The surface that this minibinder covered on ribonuclease P/MRP protein subunit POP5, from Saccharomycetaceae, ran along a long target helix and took in part of a beta sheet, a loop and a second helical stretch. It mixed aromatic and aliphatic side chains with lysines and glutamates, and the 63-residue binder lay across it as two helices. Nobody measured binding here, and every structure and outcome below came from a predictive model.

Target sequence: MVRLKSRYVLFEIIYPPESMAEAELDRMDDVMMGFHKSTRNYHEINSKTILQEIRRVVQYNFGDLGSGQLTSLLHLKYFSNATSTGILRCHREDLNILLTTLALVNKIGDCEGIILNPVKVSGTIKKLEQYAIRRNHNFINALKRFELNKMKISEMNMESSTFENEIRDIPMDSEDN

Starting binder: SLIEELERLDEEMTAIFRAIIRIITASDDDDDEEVQERLNRLDDEYMVVHREFVRVMFQIIFQ

Structure prediction before any mutation:
């Protein structure tokens, strides 16, 4: 080979719901404050511990040959605790081993029940950048639609309340008023 | 508007993210101390803006 070709994997960490947070999903203060409290498991999650667990899972499932091949070229180029996302680099020929490994990881340190979810694979970091930016844009569009739906539901409730008031004010001679 | 604030915060996060990506794309040596310091400062900026983005997002969802 004249040149080694790399692949880049944009991934996210999906955390398990807290058992209290799951039982109290409707409690707003708990959800917003709960992110702060539940992130104490995030202190164990960093570039070092992520790579350690990936290498452990590779060794366990693919043995010395598979582990030696993947781990020699595996780099974690980027990880953000803010978004729980990162970018892994591997050799093109190791991509399938890496993706299988990510699917097998279920913990990092003492934080159990996590998922390492690959969201985009590309030959360049630039394409991952473009994808991540569009993904956030699409999320904002989803929030915009959510807000519009709440307004429509509120308008329905006001119309229903107005109808009840008209019925009470008009003693049984018309319902359409 | 809360949506307009989210869009502004997204633009700020996007700008910081692009700066981070430019650095990691140009750097062959991830162990460079100057590069790591630049990345740490940008990540700190990103965290501040992202925290506000999350706060506004939850106001939209649960107001």
């Amino acid at each position: 080979m004249v040149r080694l070709k790399s692949r880049y994997v944009l991934f996210e960490i999906i955390y398990p719901p807290e058992s209290m947070a799951e039982a109290e999903l409707d409690r707003m203060d708990d959800v917003m404050m709960g992110f702060h409290k539940s992130t104490r498991n995030y202190h164990e999650i960093n570039s070092k511990t992520i790579l350690q667990e990936i290498r452990r899972v590779v060794q366990y499932n693919f043995g010395d040959l598979g582990s030696g091949q993947l781990t020699s070229l595996l780099h974690l180029k980027y990880f953000s605790n803010a978004t729980s996302t990162g970018i892994l680099r591997c050799h093109r020929e190791d991509l399938n081993i890496l993706l299988t490994t990510l699917a097998l990881v279920n913990k990092i340190g003492d934080c159990e029940g996590i998922i390492l979810n690959p969201v985009k694979v590309s030959g360049t970091i630039k394409k991952l950048e473009q994808y991540a930016i569009r993904r956030n844009h699409n999320f904002i569009n989803a929030l915009k639609r959510f807000e519009l739906n709440k307004m429509k539901i509120s308008e329905m409730n006001m119309e229903s309340s107005t109808f009840e008031n008209e019925i009470r004010d008009i003693p049984m001679d018309s319902e359409d008023n | 508007s809360l949506i307009e604030e989210l869009e502004r915060l997204d633009e700020e996060m996007t700008a910081i993210f692009r700066a981070i990506i430019r650095i990691i794309t140009a750097s062959d040596d991830d162990d460079d101390e100057e590069v790591q310091e630049r990345l740490n400062r940008l990540d700190d900026e990103y965290m501040v803006v992202h925290r506000e983005f999350v706060r506004v997002m939850f106001q939209i969802i649960f107001q």

In the starting model, the binder's first helix ran from the target's Lys144, past Ile140 and Ile133, to Tyr78 and Ile125. The connecting loop placed binder Asp30 in a salt bridge with target Lys77. The second helix returned past the target's Ala82 and Thr83 and ended among its Phe35, Phe139, Leu143 and Phe146. Each variant was built on the best design so far, the incumbent, and compared with it.

The first variant, F17Q, scored far below the starting design. Binder Phe17, on the first helix, had packed against the target's Tyr78, Glu129, Ala132 and Ile133, whereas glutamine only grazed Ala132 and Ile133. New hydrogen bonds from binder Asp43 to target Tyr78 and Ser80 did not compensate. A flexible amide was probably a poor substitute for a broad nonpolar ring bridging sheet and helix.

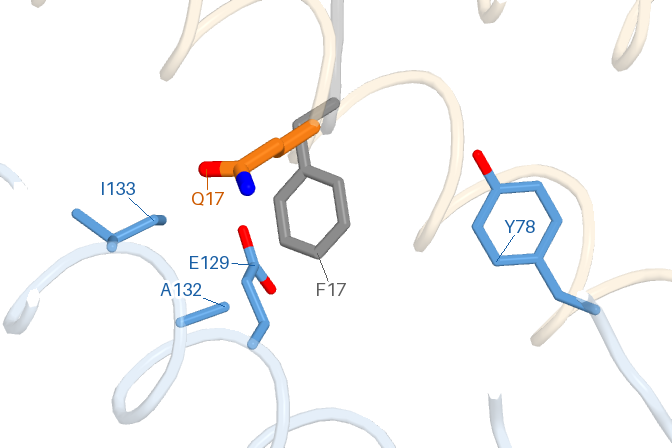
F17Q beside target Tyr78, Glu129, Ala132 and Ile133, with the old side chain in gray, the new one in orange and the target's residues in blue. Throughout, dashed lines are the polar contacts of just the one model drawn; the text goes by what most predictions agree on, which may be fewer bonds.

I60K, near the end of the second helix, also came in far below the incumbent. The backbone of binder Ile60 had hydrogen-bonded to target Lys150. Lysine lost that bond and made a salt bridge with target Glu147, while binder Met57 came away from target Leu143 and binder Ile61 from target Phe146. An exposed ion pair was apparently worth less than a well-seated helix end.

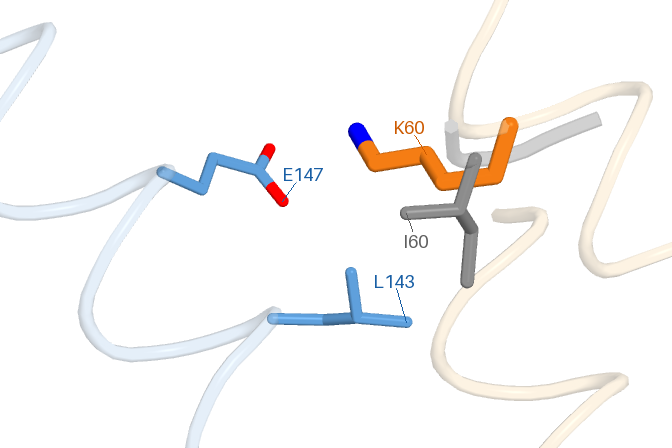
I60K with target Leu143 and Glu147.

With I60A, the variant again scored far below. Alanine scarcely reached the target's Leu143 and Glu147, and the backbone bond to Lys150 was gone. Binder Met57 and Ile61 both lost target Leu143, and Ile61 lost Phe146 too. Since no charge had been added, this suggested that nonpolar bulk at position 60 helped hold its neighbors in place.

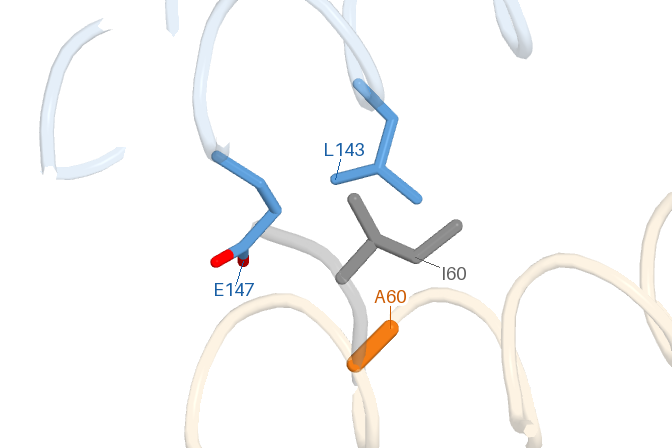
I60A next to target Leu143 and Glu147.

I21L, on the first helix, fell far below the incumbent. Leucine still packed on the target's Ile125 and Glu129, and binder Arg18 even gained a salt bridge to Glu129. One turn away, however, binder Phe17 lost its packing on target Glu129 and Ile133. Leucine branches one carbon further from the backbone than isoleucine, and that difference in shape may have unsettled the ring.

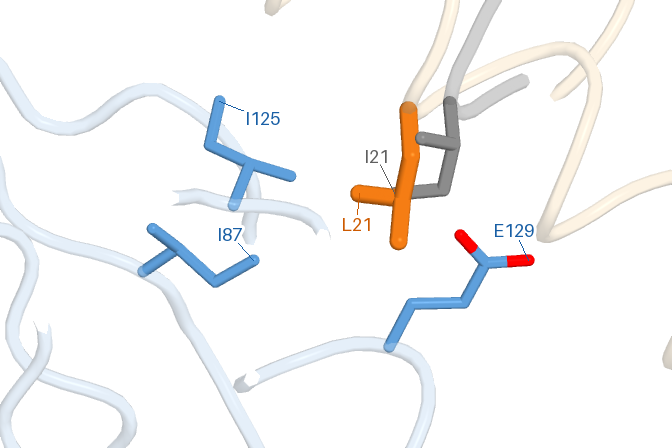
I21L among target Ile87, Ile125 and Glu129.

I21K likewise scored far below, and the model could not place the binder with confidence, so there were no new contacts to read. Although target Glu129 offered a possible charge partner, lysine presumably could not reproduce the compact fit of binder Ile21 against target Ile125.

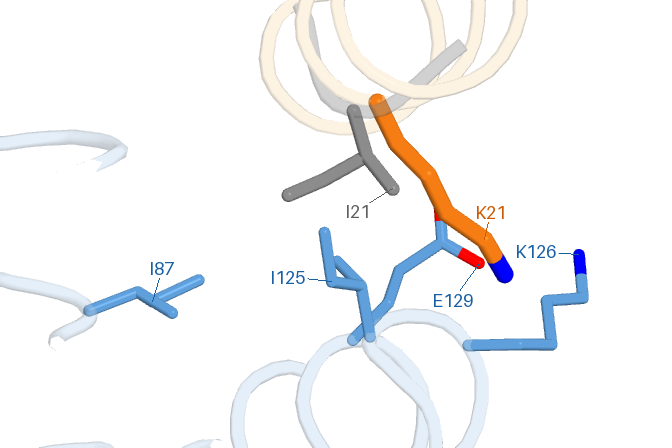
I21K laid onto the earlier design's pose, with target Ile87, Ile125, Lys126 and Glu129.

A turn further along, I24Y put the design far below the incumbent. Binder Ile24 had sat between the target's Lys77 and Ile125. Tyrosine kept Lys77 but traded Ile125 for Tyr78, and binder Thr25 took up contact with Ile125. The large ring may have fitted this junction poorly, although the contacts alone hardly accounted for so large a drop.

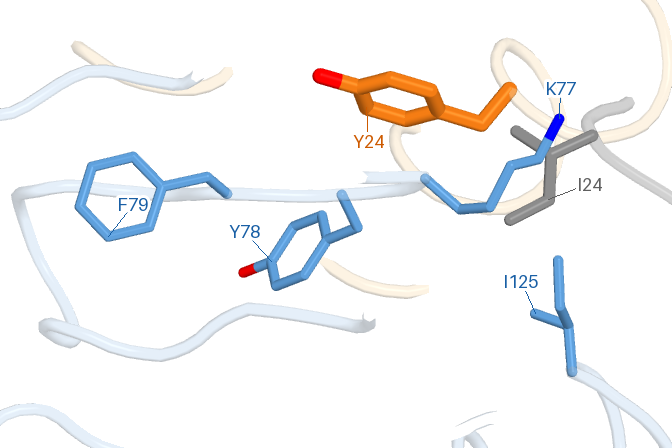
I24Y with target Lys77, Tyr78, Phe79 and Ile125.

The I60V variant scored about level with the incumbent and was not kept. Valine preserved the backbone hydrogen bond to target Lys150 and packed on target Leu143. Binder Met47, Ile61 and Phe62 picked up the target's Asn81, Met32 and Leu25, respectively, to no net benefit. A slightly smaller branched side chain seemed enough to seat the helix end.

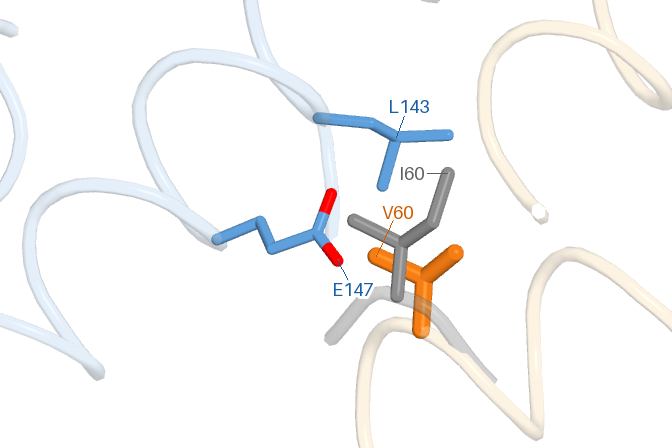
I60V beside target Leu143 and Glu147.

D10N scored above the starting design and became the incumbent. Binder Asp10, on the first helix, had packed on target Ile140, and asparagine did the same, so the contacts did not explain the gain. The two residues are nearly identical in shape, but a neutral amide costs less to shield from water than a carboxylate, which plausibly mattered against a nonpolar neighbor. All later variants carried Asn10.

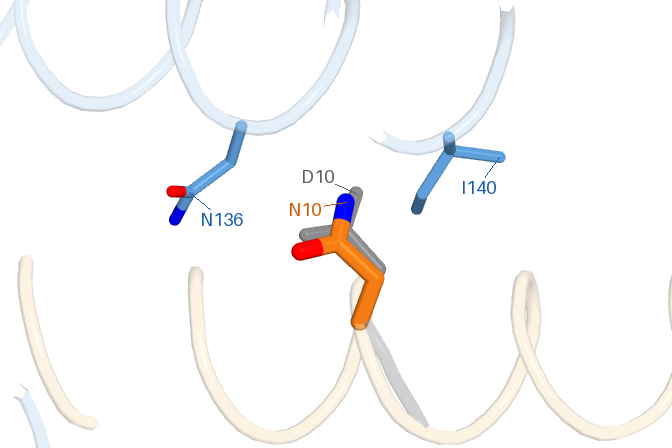
D10N with target Asn136 and Ile140.

I60L left the score about where it was, and isoleucine stayed. Leucine retained the backbone bond to target Lys150 and lay against the target's Leu143 and Glu147. Isoleucine, valine and leucine had now all served, while alanine and lysine had not, suggesting that this position needed a moderately large aliphatic group of no exact shape.

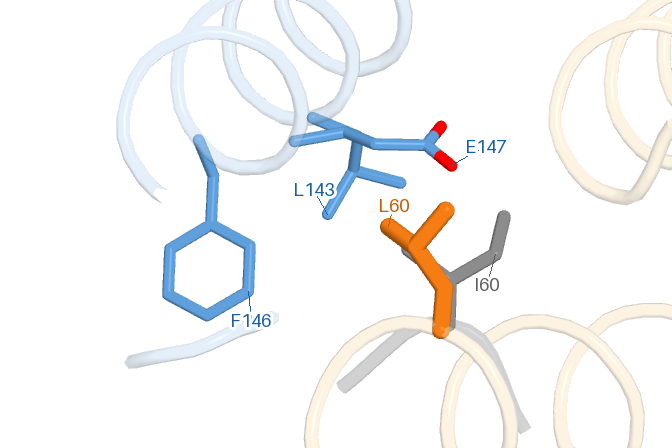
I60L near target Leu143, Phe146 and Glu147.

For I21P the score was far below the incumbent's, and no reliable binding arrangement emerged. Proline gave up the side chain that had packed on the target's Ile125 and Glu129, and it lacks the backbone NH needed within a helix. Either could have contributed, and the leucine and lysine results had already pointed to a need for isoleucine's particular shape.

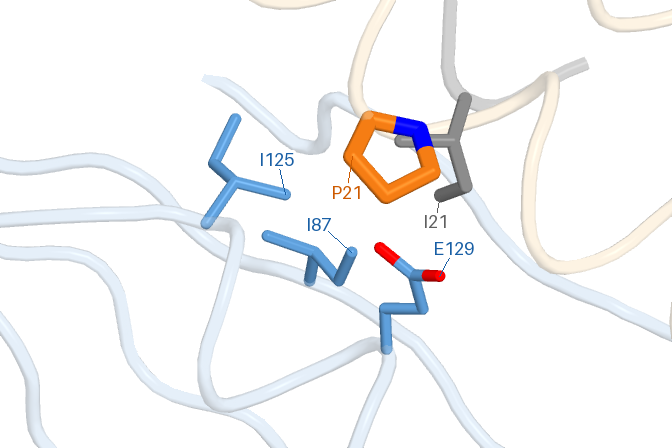
I21P with target Ile87, Ile125 and Glu129.

A26D scored on a par with the incumbent and was set aside. Binder residue 26, late in the first helix, made no persistent contact with the target as either alanine or aspartate, which probably explained why an added charge mattered so little.

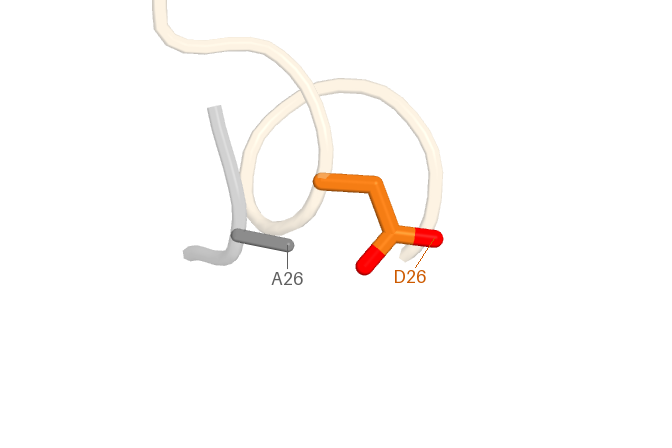
A26D, with no target residue close enough to be drawn.

E7L also finished about level and was not carried forward. Binder Glu7, early in the first helix, had formed a salt bridge with target Lys144. Leucine packed on target Ile140 instead, and binder Phe53 lost touch with target Phe139. Either the new packing offset these losses or the salt bridge had contributed little.

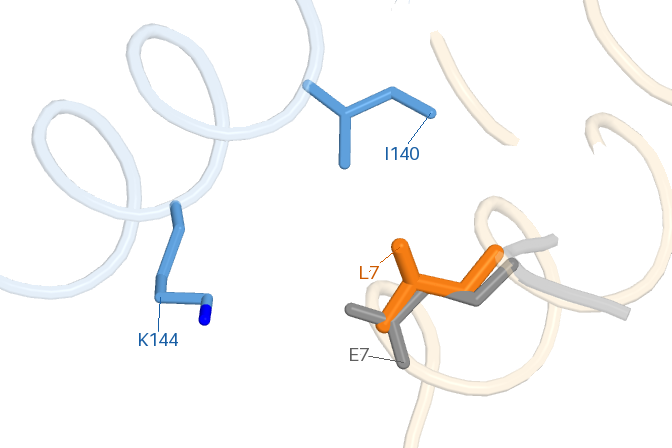
E7L alongside target Ile140 and Lys144.

On the second helix, Y46W scored far below the incumbent. Tryptophan packed on the target's Ala82 and Thr83 as tyrosine had, but binder His50 lost both its packing on Ala82 and its hydrogen bond to that residue's backbone. Binder Phe17 also left target Tyr78. The larger indole seemed to shift the binder on this loop, and a new hydrogen bond from binder Asp43 to target Ser80 did not make up for it.

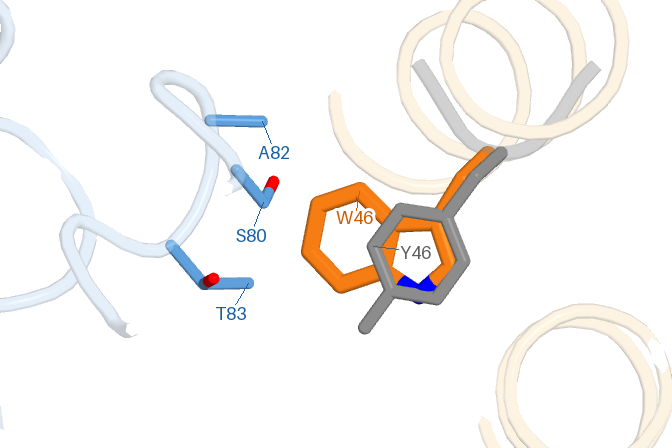
Y46W with target Ser80, Ala82 and Thr83.

L6K dropped the design far below the incumbent, with no dependable placement on the target. In the incumbent, binder Leu6 packed on target Leu143 near the start of the first helix. Lysine would have put a positive charge against that nonpolar side chain and close to target Lys144, and either could have been unfavorable.

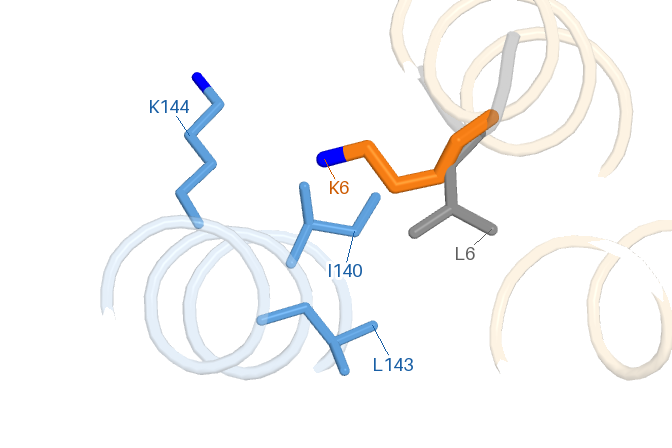
L6K laid onto the earlier design's pose, with target Ile140, Leu143 and Lys144.

F17H scored far below as well, and the model settled on no convincing complex. Histidine kept a flat ring, but one smaller and more polar than the phenyl group that had spanned the target's Tyr78, Glu129, Ala132 and Ile133. Taken with glutamine, this implied that the site depended on a large nonpolar surface.

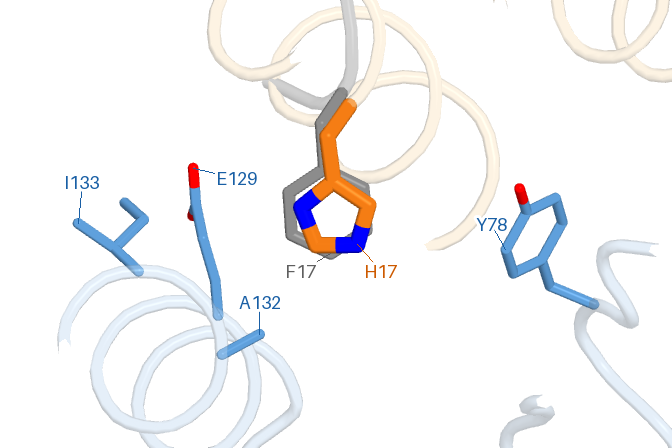
F17H among target Tyr78, Glu129, Ala132 and Ile133.

N10I came out far below the incumbent and left the binder's position uncertain. Binder Asn10 had packed on target Ile140, so a hydrophobic replacement might have seemed a natural match. The target's Asn136 and His137 were also nearby, however, and beta-branched isoleucine may have been too bulky or too nonpolar there. Across the three residues tried, a compact, neutral polar group did best.

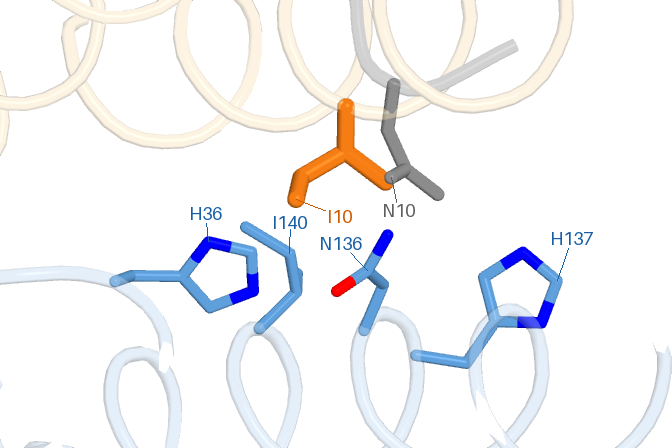
N10I with target His36, Asn136, His137 and Ile140.

At the binder's C terminus, Q63R scored roughly level with the incumbent, so glutamine remained. Gln63 had only brushed target Lys150, while Arg63 hydrogen-bonded to it through the backbone. Such a bond needs no particular side chain, and at a presumably mobile chain end it seemed to add little.

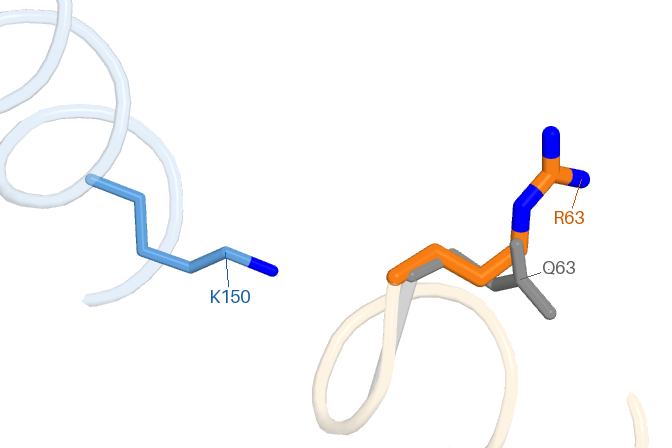
Q63R next to target Lys150.

M57Q made no appreciable difference to the score and was not retained. Binder Met57, on the second helix, packed on the target's Phe35, Phe139 and Leu143, whereas glutamine made only glancing contact with Phe35 and Leu143. The contacts did not explain this tolerance. It did suggest that losing Met57's packing had not, by itself, caused the drops with I60K and I60A.

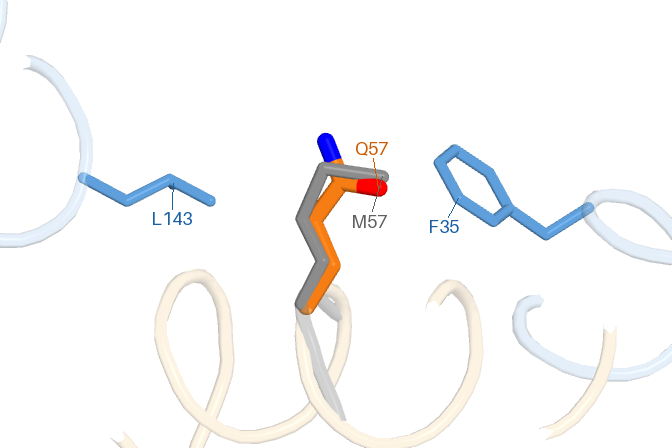
M57Q with target Phe35 and Leu143, the old binder laid onto the new pose.

V54N scored above the incumbent and took its place. Binder Val54, on the second helix, had hardly reached the target's Ser38 and Thr39. Asparagine packed on Thr39 and hydrogen-bonded to both the side chain and the backbone of Ser38. Binder His50 gained a hydrogen bond to target Ser38 too, while binder Met47 lost target Ala82 and binder Phe53 lost target Phe139. The gain probably came from giving a hydroxyl-rich patch an amide partner, which valine could not provide.

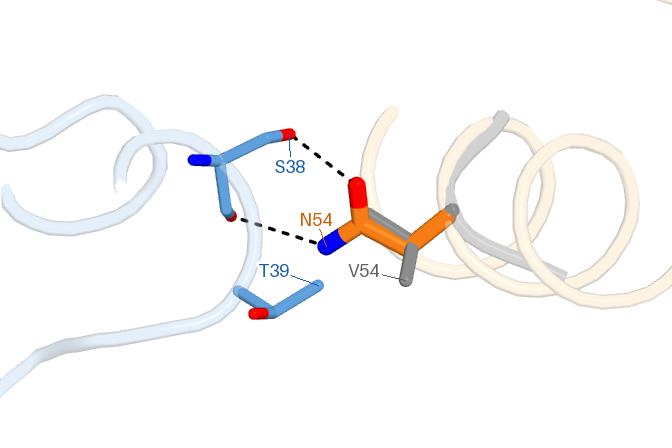
V54N with target Ser38 and Thr39.

The best design overall was therefore D10N/V54N, which scored above the start and had a confidently predicted interface.

Final binder: SLIEELERLNEEMTAIFRAIIRIITASDDDDDEEVQERLNRLDDEYMVVHREFNRVMFQIIFQ

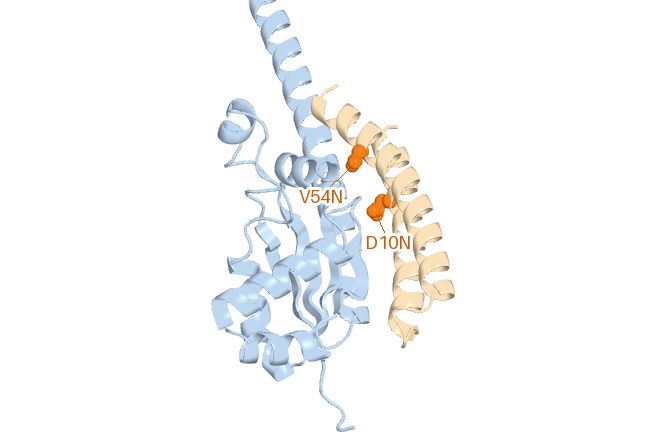
The whole final complex, with the target in pale blue, the binder in pale orange and the side chains that differ from the start as orange spheres.

Taken together, the predictions favored a closely fitted nonpolar ridge on the binder's first helix: Phe17 across the target's Tyr78, Glu129, Ala132 and Ile133, Ile21 on its Ile125 and Glu129, and Ile24 between its Lys77 and Ile125. Elsewhere they favored binder Leu6 on target Leu143, tyrosine over tryptophan at binder position 46 against the target's Ala82 loop, and isoleucine, valine or leucine at binder position 60, preserving the backbone bond to target Lys150. Small neutral amides were preferred at binder position 10, beside target Ile140, and at 54, facing target Ser38 and Thr39. Binder positions 7, 26, 57 and 63 each tolerated the one replacement tried.

The changes to avoid, by these predictions, were polar residues at binder position 17, even a conservative reshaping at 21, larger side chains at 24 and 46, isoleucine at 10, lysine at 6 or 60, and trimming 60 to alanine. New salt bridges and hydrogen bonds did not rescue variants whose key packing had slipped. The modelled gains came from keeping that packing and adjusting the polar chemistry beside it.